The target is a PIG-L family deacetylase from Oscillospiraceae.

Target sequence: MSEPLRAMMIGAHPDDVDICTCGITKRLVSKGCIVRFVSMTTGNAGHQTMRGEELIKTRVAEAQKSAAYLGATYEILPFDDGRLTPSLEARETLMRTIRNFKPDVIFTNRACDYHPDHRATGQLVQDCSYLMGVPAICPDTPVLRKTPTILYWADGFTDPKPFRSDFARPADDDRETLFHVECCHASQFLDWLPWADDHVDLAGKTHEERVEYLRSTFNWDRGDVDEDVLACLTRQYGAEFAKTVRFAESWQVSEYGAPVSDALKELLIGLD

Starting nanobody, numbered sequentially like the target: EVQLVESGGGLVQAGGSLRLSCVASGINISNDQLAWYRQPPGNERDWVATILLDITTYADSVKGRFTVSRDNAKNTLYLQMNSLEPEDTATYYCWDNIYDIWGQGTLVTVSS

Backbone model:
Amino acid sequence: MSEPLRAMMIGAHPDDVDICTCGITKRLVSKGCIVRFVSMTTGNAGHQTMRGEELIKTRVAEAQKSAAYLGATYEILPFDDGRLTPSLEARETLMRTIRNFKPDVIFTNRACDYHPDHRATGQLVQDCSYLMGVPAICPDTPVLRKTPTILYWADGFTDPKPFRSDFARPADDDRETLFHVECCHASQFLDWLPWADDHVDLAGKTHEERVEYLRSTFNWDRGDVDEDVLACLTRQYGAEFAKTVRFAESWQVSEYGAPVSDALKELLIGLD
Amino acid sequence: EVQLVESGGGLVQAGGSLRLSCVASGINISNDQLAWYRQPPGNERDWVATILLDITTYADSVKGRFTVSRDNAKNTLYLQMNSLEPEDTATYYCWDNIYDIWGQGTLVTVSS
Repeated sequence: MSEPLRAMMIGAHPDDVDICTCGITKRLVSKGCIVRFVSMTTGNAGHQTMRGEELIKTRVAEAQKSAAYLGATYEILPFDDGRLTPSLEARETLMRTIRNFKPDVIFTNRACDYHPDHRATGQLVQDCSYLMGVPAICPDTPVLRKTPTILYWADGFTDPKPFRSDFARPADDDRETLFHVECCHASQFLDWLPWADDHVDLAGKTHEERVEYLRSTFNWDRGDVDEDVLACLTRQYGAEFAKTVRFAESWQVSEYGAPVSDALKELLIGLD
Repeated sequence: EVQLVESGGGLVQAGGSLRLSCVASGINISNDQLAWYRQPPGNERDWVATILLDITTYADSVKGRFTVSRDNAKNTLYLQMNSLEPEDTATYYCWDNIYDIWGQGTLVTVSS
């Protein structure tokens, strides 16, 4: 097919997909692929003091900056942060989103996760997989006759089952890009997350001071390749190459999606 | 058939104003995330403004000068552009997130 590959990255909150798929998004866009980010929620609980309309407005603007930087578009769905369930309403909204975009591949998190919204998002994507081919469901949208491939991005959860890296790609060249993406989500990486996770209050600091804080804690060179990813890289590229990789993105193929085509595999793991 | 159709573009001098319209047909846009994008000549498509749950958000380059609004009775999205600058010259597109459809665009040219 001469049409560009269409990829949809589906997460729970503004920033999830940008952070988790930064490297593969950069590659897909560079190859002429069309990339769409989806956040199931507005992210309207993700701040220690900012709330409601002000927080939604802030998070939408940050998401649009990140998408523009990466060459993607960003859909933000109207569900509330911390309150997402795999409800019929959420499933039908996501179904329409998927059918109208017509992705060849979906990236999302597993339903094995610490955050209830992440678990709900993973389940909602799985719920849509078979049903998007059923014409009677959401009949106001065109049915997808071809189920997309579904890939889970990496996580560290082991209960009920560890993540399995079916494919992995070096991401050593994407660190500056990821840092920039984190800075786009200023309310999160320069404010909320330091407060929530590091117990550091950056209120009253200048923007430059907050950026320098993030720069000082960012993983520039410690790496993120574990035994599972290393084994995957070794199978793909050989041991000599694999041992040179400090950072990688990896994916688990969902049994609910289509098999990985040769064309998609080349995009995922091909070296230029 | 589902369509978005932009209108209201044209030639205007710097400092002037224009109001763009985007009329939807075949769908009801009342609760959708809607956005305006623009594509300057020879450049990539840039985000301009979004309306979600009647909350409006703007790119820094247009904040204070542009206003997005929606008239549900007319099934129409608007972009009011004031204090126009030559850098605002672009083809302007509307977008509906639910249906993932774009209008064909309307050209705005701002002369100095």

All structures and outcomes here were computed from predicted interfaces, not measured.

## Step 1: Positions 50 and 98

T50→F/I98→Y made the nanobody much less likely to bind, by the model. In CDR2, T50 had rested against target V60, while I98 in CDR3 had touched target R96 and hydrogen-bonded through its backbone to target N100. The aromatic rings may have been too bulky, but the variant could not be placed reliably.

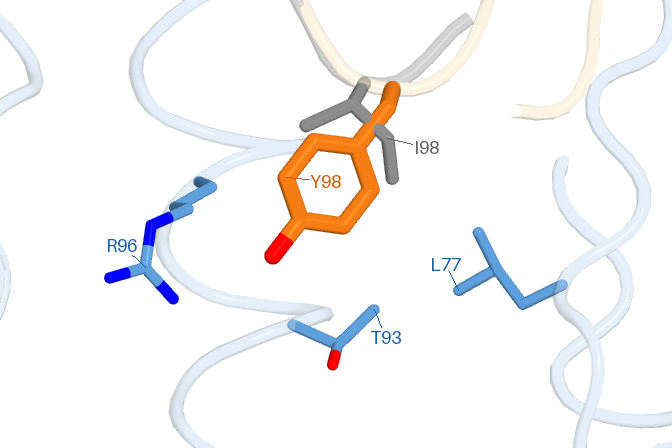
I98→Y near target T93 and R96, overlaid on the earlier pose, with the old side chain gray, the new one orange and target residues blue. In every panel, a dashed line is a polar contact in that particular model; the text counts only contacts that most of the models share.

## Step 2: Positions 52 and 99

L52→I/Y99→R underperformed the starting design badly in silico. L52 had lain against target I76, and Y99 against target N100. Isoleucine branches closer to the backbone and arginine adds a charge, but with the binding mode uncertain, neither could be singled out.

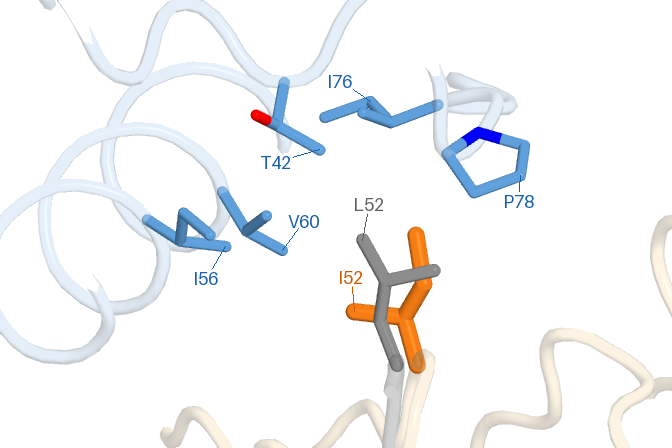
L52→I near target V60 and I76.

## Step 3: Positions 55 and 56

I55→Y/T56→E was expected to reduce affinity sharply. I55 had nestled against E53, I56 and K57 on a target helix, while T56 only grazed K57. No dependable complex emerged, possibly because tyrosine's broad ring fitted that helix poorly.

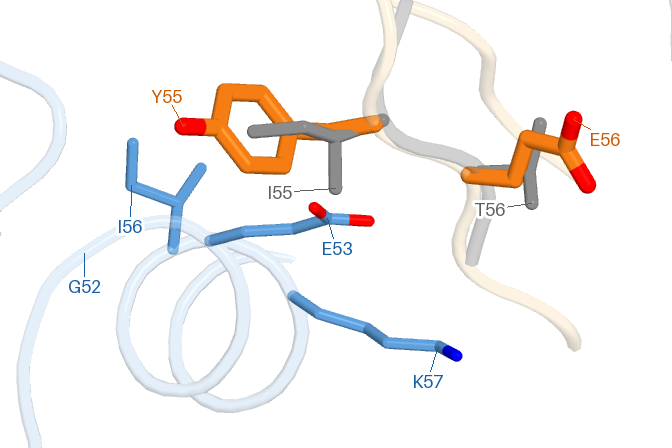
I55→Y/T56→E near target E53, I56 and K57, overlaid on the earlier pose.

## Step 4: Positions 52 and 55

With L52→I/I55→F, binding was far less likely, by the model. The original residues had covered target I76 and the neighboring helix, and the variant had no trustworthy placement. Both side chains stayed hydrophobic, suggesting that shape mattered here too.

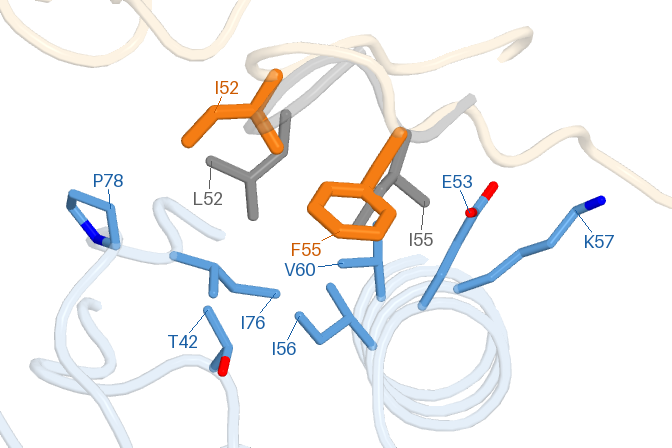
L52→I/I55→F near target I56, K57 and I76, overlaid on the earlier pose.

## Step 5: Positions 57 and 98

T57→V/I98→K outperformed the starting design in silico and became the current lead. Valine kept threonine's contacts with target V60 and A61, and trading a hydroxyl for a methyl plausibly suited that nonpolar patch.

K98, however, only brushed target N100, without isoleucine's backbone hydrogen bond or its contact with target R96. Binder T50, W95 and D100 also lost their packing against target V60, E75 and N100, respectively. The contacts alone did not explain the gain.

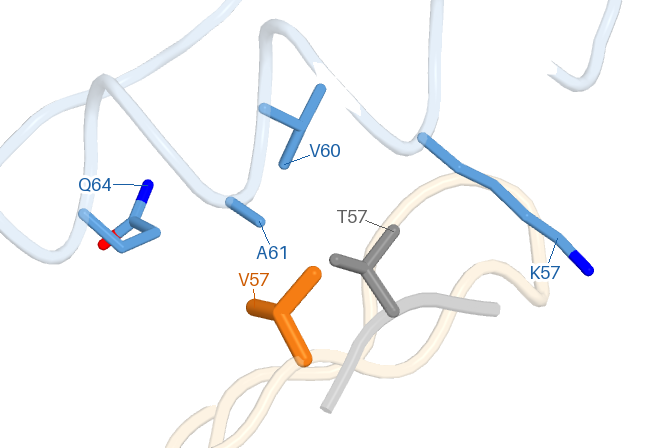
T57→V near target V60 and A61.

## Step 6: Positions 57 and 98

V57→H/K98→H fell far short of the current lead in silico, with no credible binding mode. K98 had made little contact, whereas V57 had sat against target V60 and A61, where a polar ring may have been a poor match.

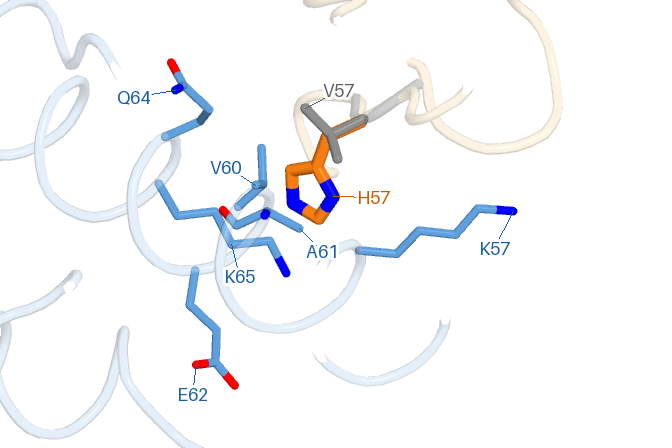
V57→H near target V60, A61 and Q64, overlaid on the earlier pose.

## Step 7: Positions 33 and 50

A large drop in affinity was expected from Q33→I/T50→H. In CDR1, Q33 had hydrogen-bonded to the backbone of Y74 and I76 on a target strand, while T50 skimmed target Q64. The new arrangement was uncertain, but isoleucine's side chain cannot form such bonds.

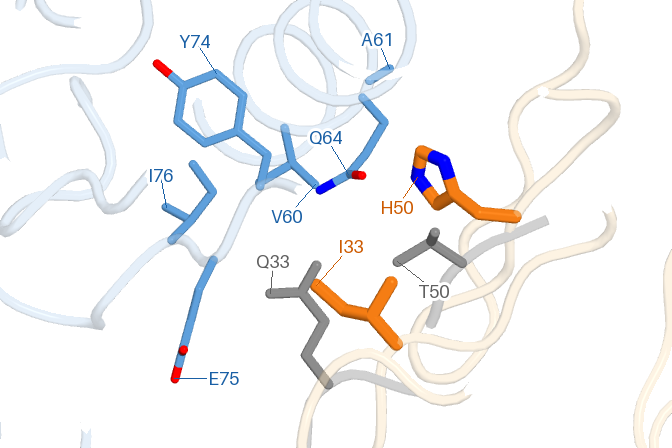
Q33→I/T50→H near target Q64, Y74 and I76.

## Step 8: Positions 50 and 99

T50→K/Y99→L left the binder much less likely to bind, by the model, and without a reliable placement. T50 and Y99 had only lightly touched target Q64 and N100, respectively, so their contacts offered little explanation.

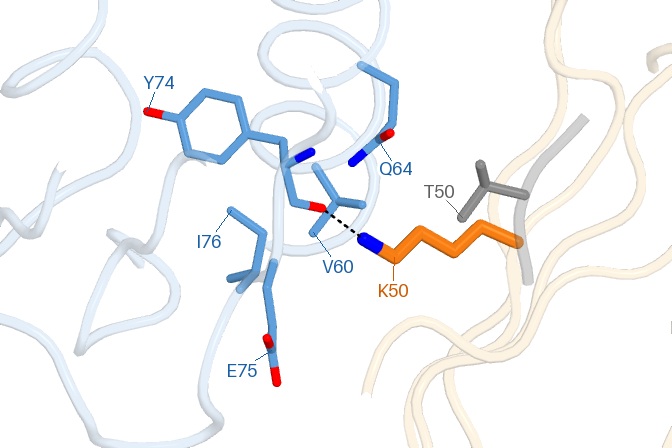
T50→K near target V60 and Q64.

## Step 9: Positions 52 and 56

L52→V/T56→E was expected to enhance affinity, and both changes joined the current lead. Where leucine had met target I76, the shorter valine met target V60, perhaps letting CDR2 settle against the helix. Position 56 made no lasting contact before or after, and binder W95 lost its packing against target R36. T56→E had also appeared in step 3, a reminder that a pair's outcome need not apply to each member.

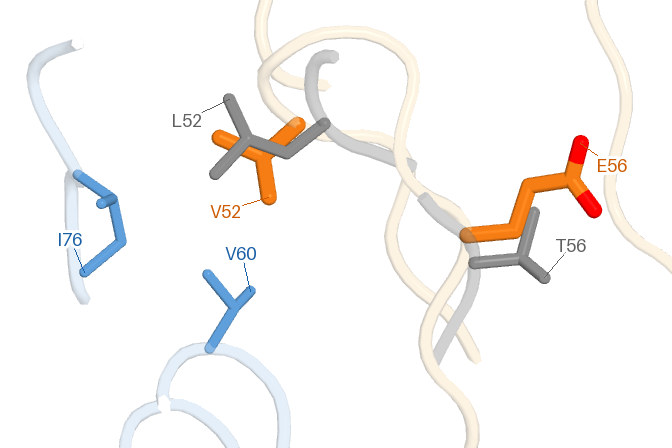
L52→V/T56→E with target V60 and I76.

## Step 10: Positions 53 and 98

In silico, L53→T/K98→L underperformed the current lead by a wide margin. L53 had leaned on P78 in a target loop, and K98 had grazed target N100. The complex was too uncertain to read, though a small, polar threonine would probably cover proline's ring less well.

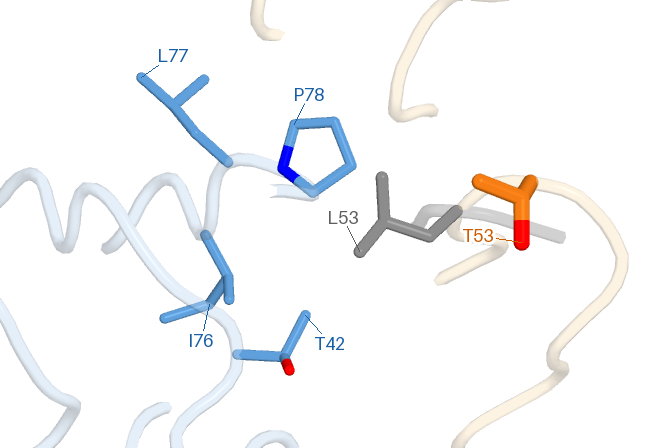
L53→T near target L77 and P78.

## Step 11: Positions 33 and 50

Q33→P/T50→A was expected to reduce affinity substantially. Q33's hydrogen bond to the target Y74 backbone disappeared, as did T50's light touch on target Q64, and neither replacement reached the target consistently. Binder W95 regained target R36, apparently too little compensation.

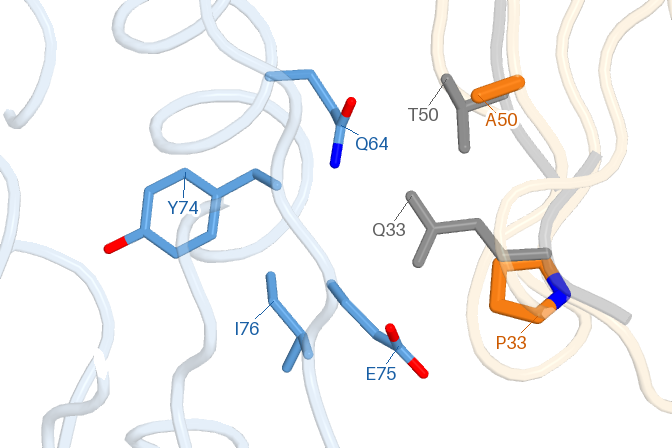
Q33→P/T50→A near target Q64 and Y74.

## Step 12: Positions 53 and 55

By the model, L53→I/I55→F was far less likely to bind. Isoleucine at 53 lost leucine's contact with target P78, while F55 shifted position 55's contacts from target I56 and K57 to K57 and V60. Every aromatic tried at 55 had now fared poorly, though always alongside another change.

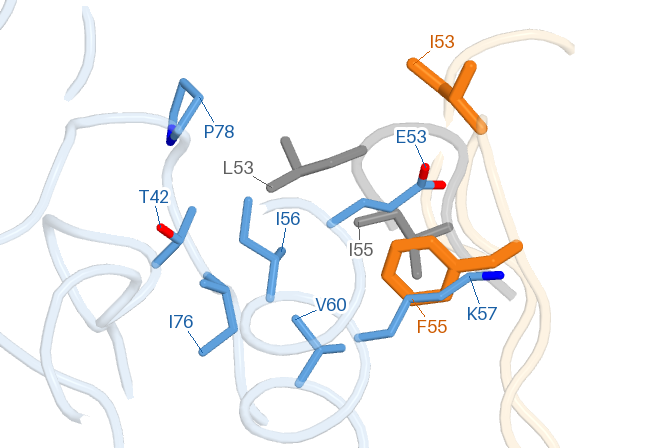
L53→I/I55→F near target I56, K57, V60 and P78.

## Step 13: Positions 33 and 97

Q33→S/N97→W heavily underperformed in silico. The short serine merely brushed target I76 instead of bonding to the Y74 backbone. W97 kept asparagine's contact with target E75 and added L77, and binder W95 regained target R36, but the nanobody shifted position. The extra packing apparently could not offset the lost bond or the movement.

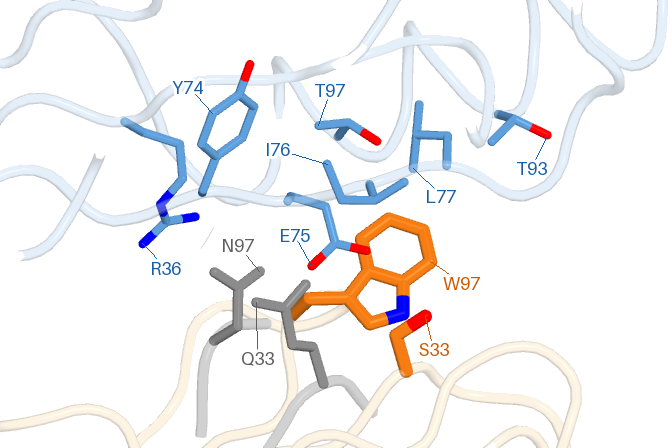
Q33→S/N97→W near target Y74, E75, I76 and L77.

## Step 14: Positions 57 and 97

V57→R/N97→Q was expected to reduce affinity greatly and gave no convincing complex. V57 had fitted against target V60 and A61, and N97 against target E75. Both replacements were longer, and arginine's charge seemed ill suited to the nonpolar patch.

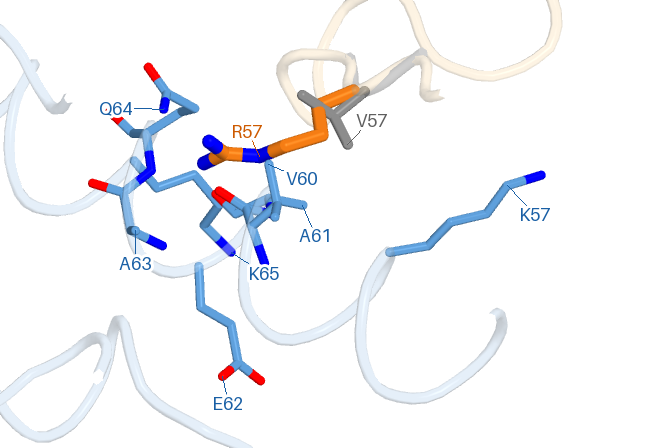
V57→R near target V60, A61 and Q64, overlaid on the earlier pose.

## Step 15: Positions 52 and 57

Binding became much less likely, by the model, with V52→F/V57→L. Both valines had contacted target V60, with V57 also reaching A61. Larger side chains may have crowded this shared spot, although no reliable placement was available to confirm it.

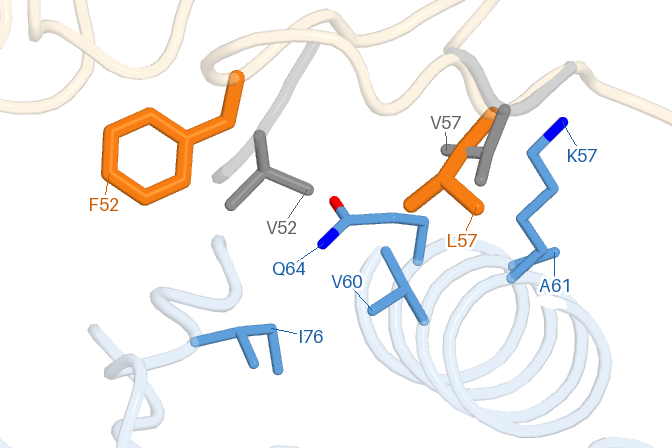
V52→F/V57→L near target V60 and A61, overlaid on the earlier pose.

## Step 16: Positions 55 and 56

I55→L/E56→D outperformed the current lead in silico and replaced it. Leucine kept the contacts with target I56 and K57 and also reached E53. Where glutamate had made no lasting contact, D56 formed a salt bridge and a backbone hydrogen bond with target K57, perhaps because its shorter side chain positioned the charge better. In CDR3, N97 gained a hydrogen bond to target E75, and K98 settled against target N100.

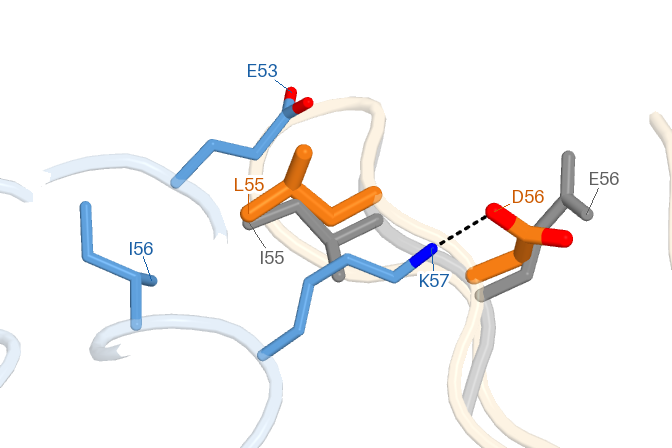
I55→L/E56→D near target E53, I56 and K57.

## Step 17: Positions 54 and 99

D54→G/Y99→E was expected to enhance affinity, and both changes were kept. Neither position contacted the target consistently before or after, so the effect was probably indirect, perhaps through glycine's flexibility in CDR2. Binder D100 gained packing against target F101, and framework W102 against target T73. Binder N97 lost a hydrogen bond to target R36, though its backbone was bonded to that residue in the resulting complex.

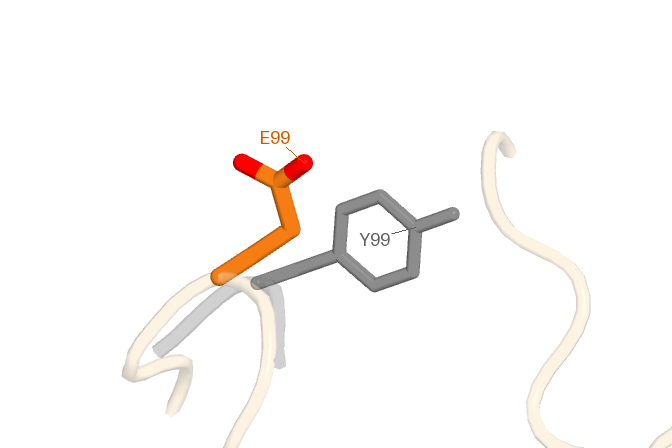
Y99→E, with no target residue close enough to be drawn.

## What the predictions favor

The best design came from step 17 and carried L52→V/D54→G/I55→L/T56→D/T57→V/I98→K/Y99→E. It far outperformed the starting nanobody in silico, with a confidently predicted interface.

Final sequence: EVQLVESGGGLVQAGGSLRLSCVASGINISNDQLAWYRQPPGNERDWVATIVLGLDVYADSVKGRFTVSRDNAKNTLYLQMNSLEPEDTATYYCWDNKEDIWGQGTLVTVSS

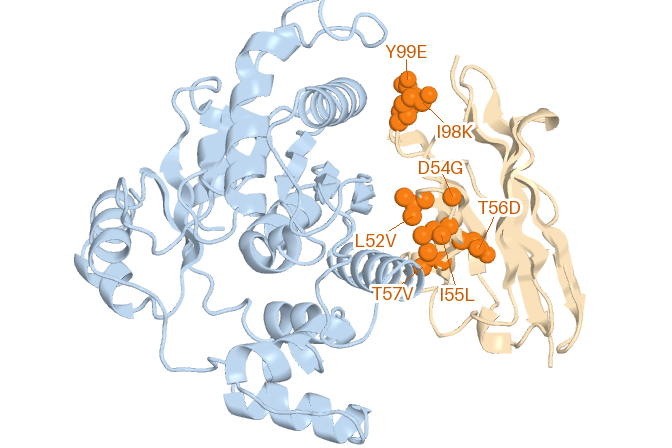
The final complex, with the target pale blue, the binder pale orange and changed side chains as orange spheres.

Along the target helix, the predictions favored modest aliphatic side chains: binder V52 and V57 around V60, and L55 against E53, I56 and K57. Binder D56 paired with K57's charge, while framework W47 covered A61 and Q64. In the adjoining loop, target P78 was met by binder L53.

Along the target strands, they favored polar partners. Binder Q33 bonded to the Y74 and I76 backbone, N97 to E75 and R36, and acidic D100 formed salt bridges with R6 and R36. Binder W95 and W102 added packing at T73.

Because changes came in pairs, the warnings are inferences. The predictions argued against aromatics at binder positions 52 and 55, anything larger than valine at 57, and replacing Q33, T50, L53 or N97.